# Editing a nanobody against small ribosomal subunit protein eS17

Target, small ribosomal subunit protein eS17: MGKVRINVVKRTARKLLQMYPDLFTRDFEHNKKVVSQLIEVNSKKLRNQIAGYITHLKKVEERRQKVELREEYL

Starting nanobody, numbered sequentially: EVQLLESGGGLVQPGGSLRLSCAASGFTSSKGIMSWVRQAPGKGPEWVSGILYSTGDTYYADSVKGRFTISRDNSKNTLYLQMNSLRAEDTAVYYCARTESILFGSDEFKEYRGQGTLVTVSS

All structures and binding outcomes here were predicted by computation, and none was measured experimentally.

## 1. G32R and E100Y

G32 in CDR1 hydrogen-bonded through its backbone to target Q37, while E100 in CDR3 only grazed target L38. The mutant ranked worse than the starting design, which remained the template. No reliable binding pose emerged, so there were no contacts to show which of the bulkier residues was responsible.

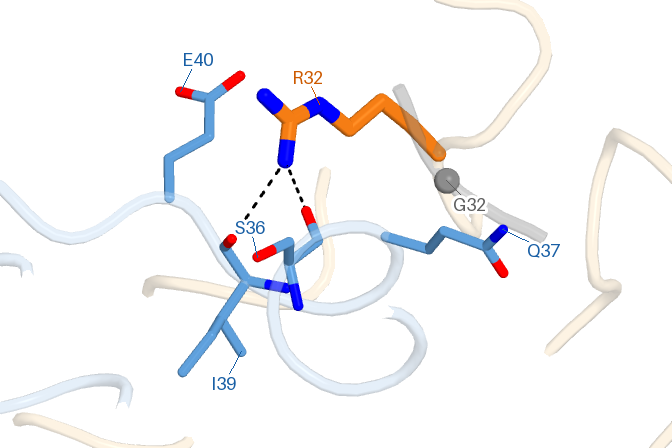
G32R near target S36, Q37, I39 and E40, with the old residue gray, the new one orange and the target blue. Dashes in these pictures mark polar contacts in a single prediction; the text counts only contacts that most of the models share.

## 2. F104Y and D107E

In CDR3, F104 sat among target V8, V9, I39, V41, L46 and I50, and D107 formed a salt bridge with target R11. Predicted binding was essentially unchanged, and neither edit was kept. E107 preserved the bridge, while Y104 traded contact with V9 for a hydrogen bond to the backbone of target R5, perhaps an even exchange.

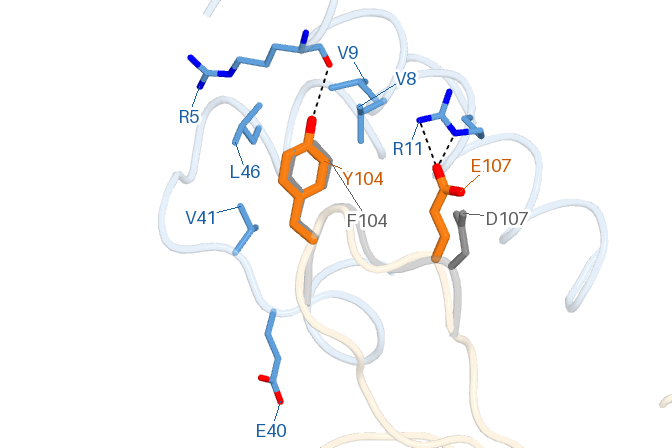
F104Y and D107E with target R5, V8, V9, R11, E40, V41 and L46.

## 3. I102M

I102 in CDR3 paired its backbone with those of target L38 and E40 and leaned on I39. Methionine ranked level with it and was not adopted. The same contacts persisted, as expected when the hydrogen bonds belong to the main chain, and an added bond from binder D107 to target K15 brought no evident benefit.

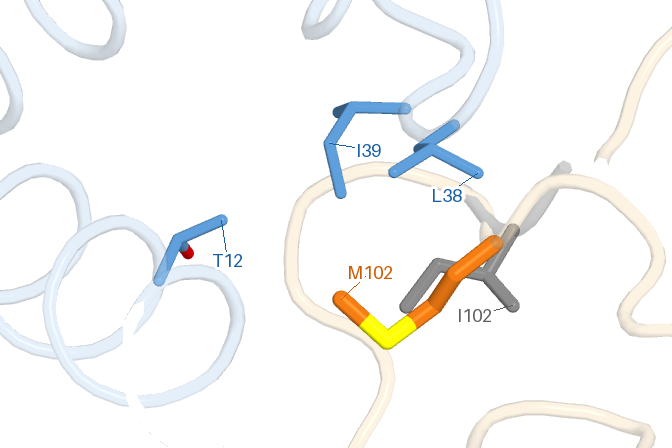
I102M beside target T12, L38 and I39.

## 4. G32S and S101N

G32 held target Q37 through its backbone, while S101 in CDR3 lay against target L38 and hydrogen-bonded to E40. The ranking hardly moved, and the template stayed. Both new residues only brushed the target, so the lost bonds were apparently dispensable, or were offset by framework W47 reaching target Y20.

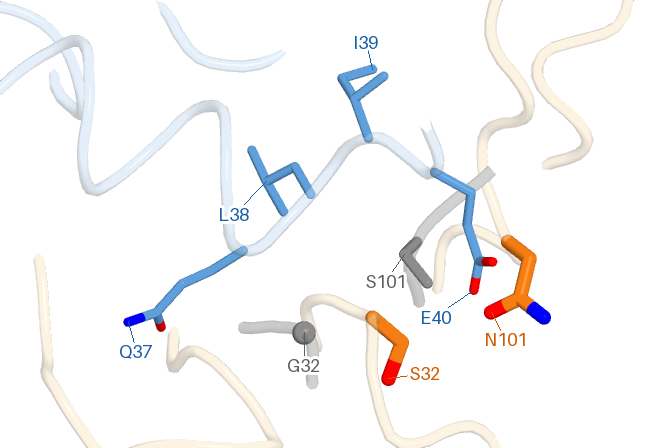
S101N and G32S along target Q37, L38, I39 and E40.

## 5. T99V and F104Y

T99 in CDR3 touched target Y20 and L38, hydrogen-bonding to the former, and F104 occupied the hydrophobic pocket. This mutant was predicted to bind about as tightly as the template and was set aside. V99 kept the packing without the bond, suggesting that the threonine hydroxyl mattered little. Y104 again retained most of the pocket contacts.

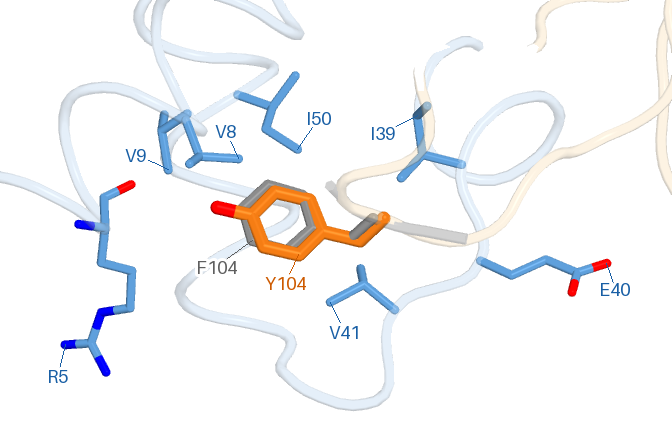
F104Y among target R5, V8, V9, I39, E40, V41 and I50.

## 6. L52T and E111I

L52 in CDR2 rested on target Q37, and E111 in CDR3 skimmed target Y20. The pair made no appreciable difference to the ranking and was dropped. T52 still reached Q37, while I111 had no lasting contact, probably at little cost given how little the glutamate had touched.

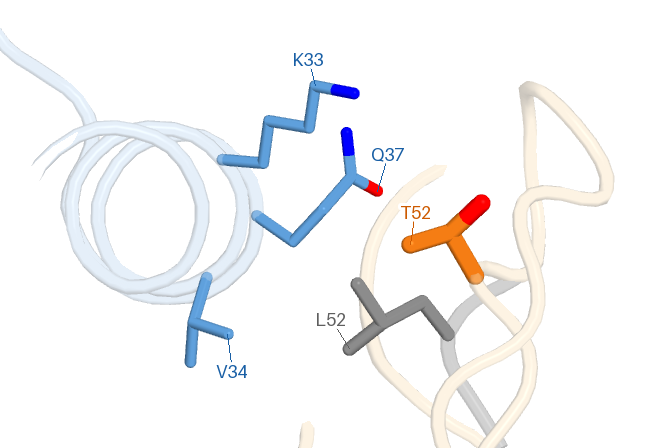
L52T facing target K33, V34 and Q37.

## 7. Y53G

Y53 in CDR2 made only glancing contact with target Q37. With glycine there, the nanobody was predicted to bind more tightly, and it became the template. G53 formed a backbone hydrogen bond to Q37. Removing the ring may have let the loop settle closer, or allowed a backbone conformation that other residues disfavor.

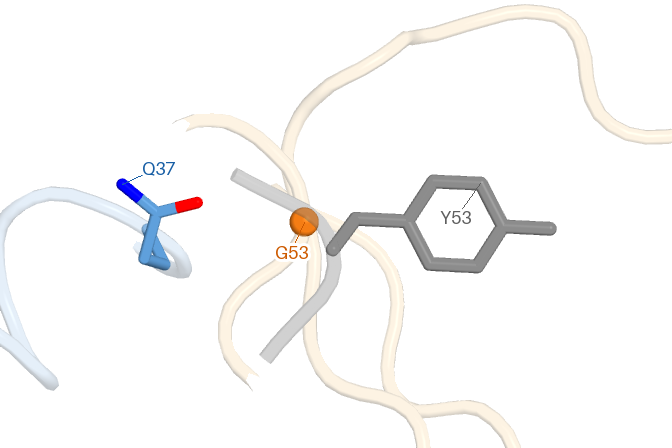
Y53G next to target Q37.

## 8. Y59M and I102V

Y59 in CDR2 lay against target H30, and I102 touched target I39 alongside its backbone pairing. The mutant ranked better, and both edits were carried forward. M59 stayed on H30. V102 kept the pairing but released I39, which binder F109 now contacted. The smaller valine may have let CDR3 repack, although the gain cannot be assigned to either edit alone.

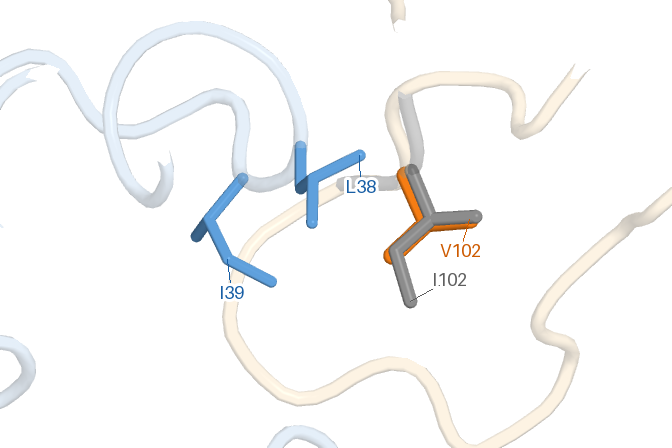
I102V beside target L38 and I39.

## 9. V102K

V102 contributed backbone hydrogen bonds to target L38 and E40. Lysine weakened predicted binding, so valine stayed. K102 kept those bonds and touched target I39, while binder F104 shifted from target V9 to T12. A long, charged side chain in these hydrophobic surroundings may have cost more than was gained elsewhere, including a bond from binder E111 to target Y20.

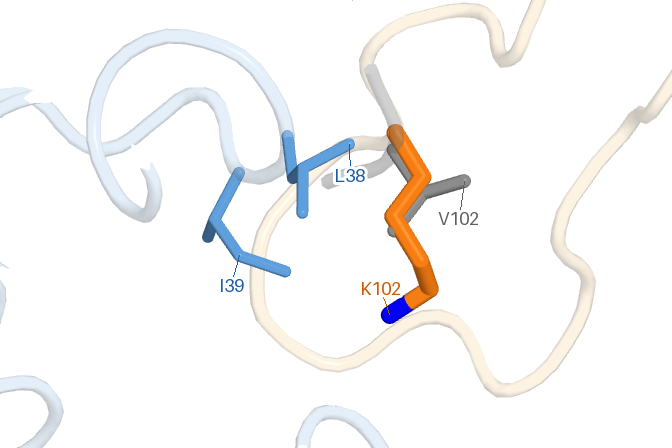
V102K with target L38 and I39.

## 10. S101P and K110N

S101 contacted target L38 and hydrogen-bonded to E40, whereas K110, further along CDR3, scarcely reached target Y20. Together the edits ranked better and entered the template. P101 retained the packing without the hydrogen bond, N110 made no stable contact, and binder M59 gained target L23. Proline plausibly stiffened the loop ahead of its paired segment, but a contribution from K110N could not be excluded.

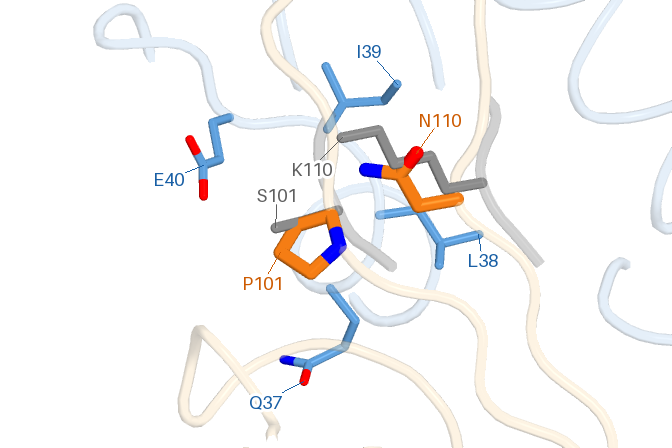
S101P and K110N with target Q37, L38, I39 and E40.

## 11. L52N and V102L

L52 now lay across target K33 and Q37, and V102 paired with target L38 and E40. The mutant was predicted to bind far more weakly and was discarded. The nanobody docked differently: L102 entered the pocket at target V8, T12, V41 and L46, its backbone pairing slipped to E40 and N42, and N52 merely grazed E40. Leucine may have competed with binder F104 for the pocket while CDR2 lost its hold, though neither edit was tried alone.

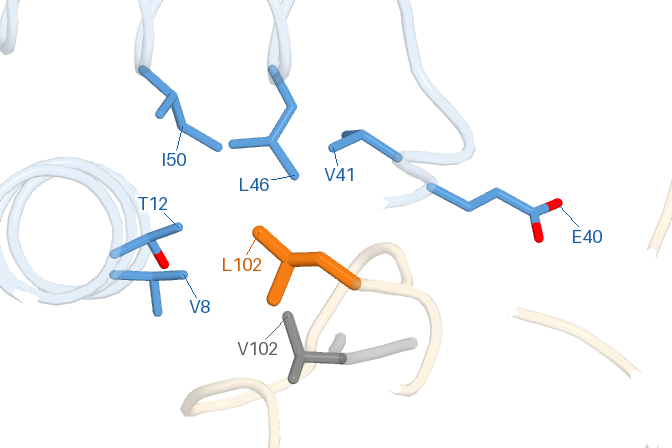
V102L near target V8, T12, E40, V41, L46 and I50, with the old binder superposed on the new pose.

## 12. V102I and G105T

V102 bonded to target L38 and E40, and G105 in CDR3 lightly touched target V8 and T12. This combination ranked worse, leaving the template as it was. I102 regained target I39, T105 found no steady partner, and binder P101 lost L38. As with lysine at 102, binder F104 moved from target V9 to T12, hinting that extra bulk nudged the ring. Losing glycine's flexibility could also have been responsible.

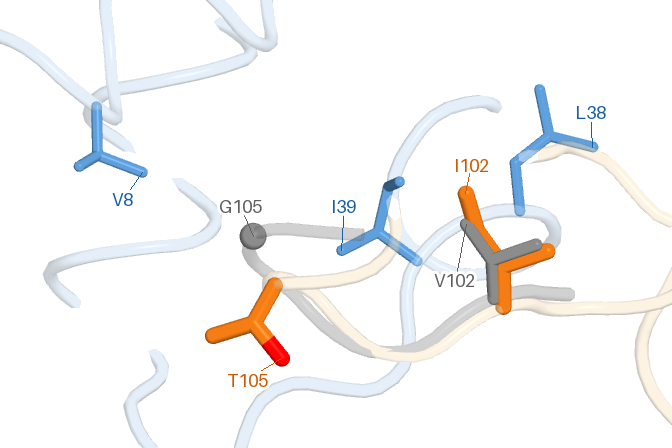
V102I and G105T near target V8, L38 and I39.

## 13. T99A and F104L

T99 rested on target Y20 and L38, and F104 filled the pocket. The mutant ranked about the same and was not retained. A99 kept only Y20, while L104 lost target V9, L46 and I50 but gained T12. A smaller hydrophobe apparently sufficed, perhaps helped by a new salt bridge between binder K31 and target E40.

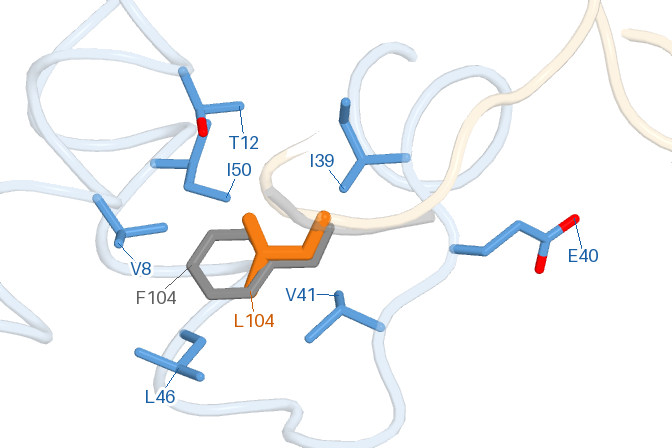
F104L among target V8, T12, I39, E40, V41, L46 and I50.

## 14. G32D and F104Y

G32 shared a main-chain hydrogen bond with target Q37, and F104 sat in the pocket. Predicted binding fell sharply, and both edits were rejected. D32 lost that bond and binder K31 came off Q37, while Y104 packed much as in earlier mutants. Since tyrosine had been tolerated on the starting template, aspartate was the likelier cause, perhaps too large or too charged for a site that had accepted serine.

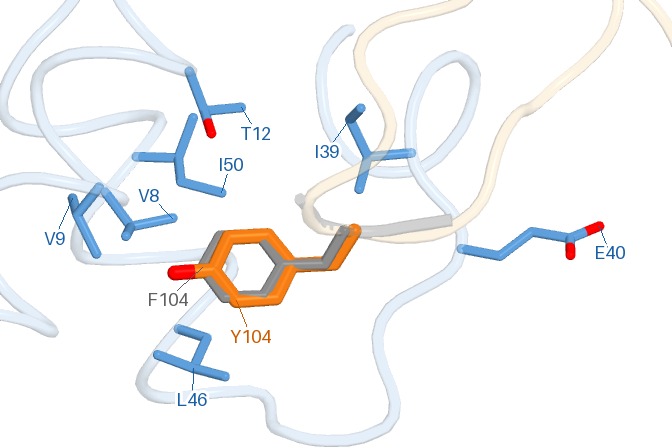
F104Y with target V8, V9, T12, I39, E40, L46 and I50.

## 15. L103P

L103 in CDR3 had only marginal contact with target E40. Proline left predicted binding much as it was and was not taken up. It touched E40 just as lightly, suggesting that this side chain contributed little despite its closely engaged neighbors.

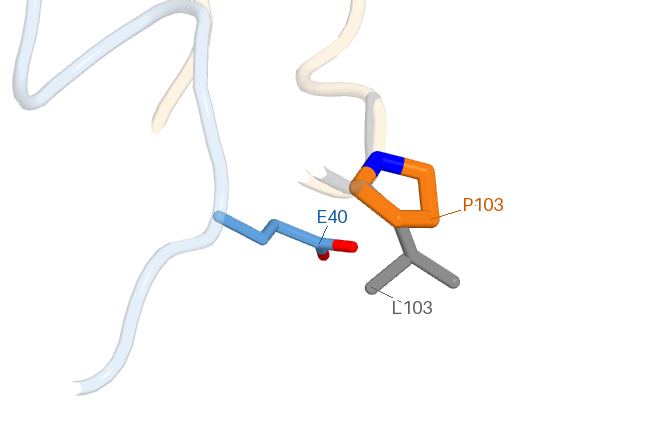
L103P beside target E40.

## 16. E100L

E100 sat at the fringe of the interface, just reaching target L38. The leucine mutant ranked worse, so glutamate remained. L100 only skimmed target Q37 and L38, but binder K31 lost Q37, and the bond from binder G32 to Q37 no longer joined the two backbones. The edit may have disturbed CDR1 indirectly.

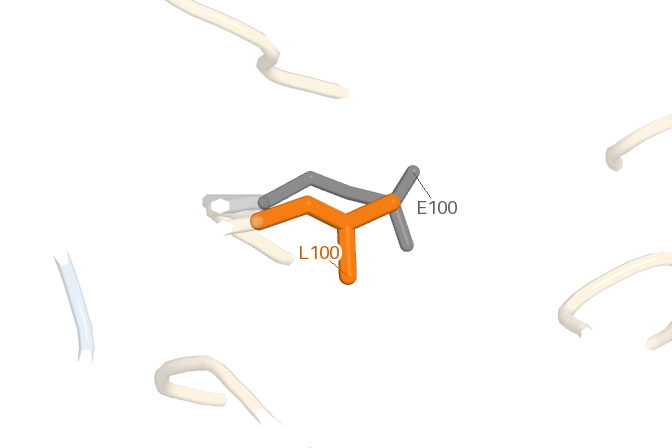
E100L, with no target residue close enough to be drawn.

## The final design

The best design carried Y53G, Y59M, S101P, I102V and K110N. It ranked far better than the start, with a confidently predicted interface.

Final sequence: EVQLLESGGGLVQPGGSLRLSCAASGFTSSKGIMSWVRQAPGKGPEWVSGILGSTGDTMYADSVKGRFTISRDNSKNTLYLQMNSLRAEDTAVYYCARTEPVLFGSDEFNEYRGQGTLVTVSS

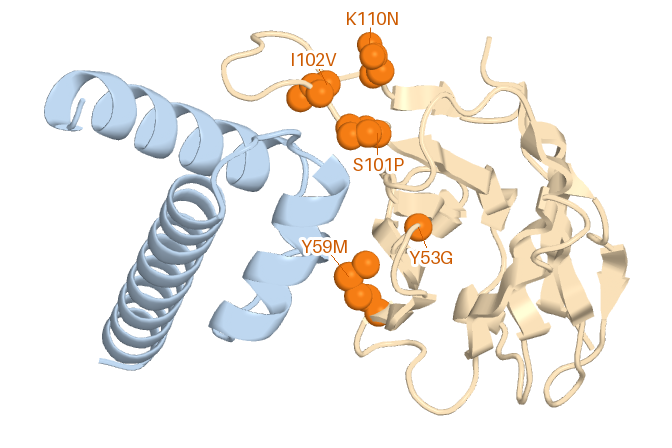
The final complex, with the target pale blue, the binder pale orange and the side chains that differ from the start as orange spheres.

## What this target wants from a binder

The predictions favored a CDR3 whose backbone at 102 and 104 paired with target L38 and E40, placing a hydrophobic side chain at 104 among target V8, I39 and V41. Phenylalanine served there, and tyrosine and leucine appeared tolerable. Compact valine at 102 and proline at 101 were favored, though each arrived with a second edit. Binder F109 covered target K15, L16, M19 and I39, T99 met target Y20 and L38, and W47 and M59 supplied large nonpolar side chains around target L23.

Target Q37 was the other focus, taking backbone hydrogen bonds from binder G32, G53 and S54. The predictions favored small residues here, with glycine at 53 the one gain traced to a single edit. Nearby, binder L52 packed against target K33, and acidic D57 formed a salt bridge with it.

The predictions argued directly against lysine at 102 and leucine at 100. Less certainly, because the edits came in pairs, they disfavored charged residues at 32, asparagine at 52 with leucine at 102, and threonine at 105 with isoleucine at 102.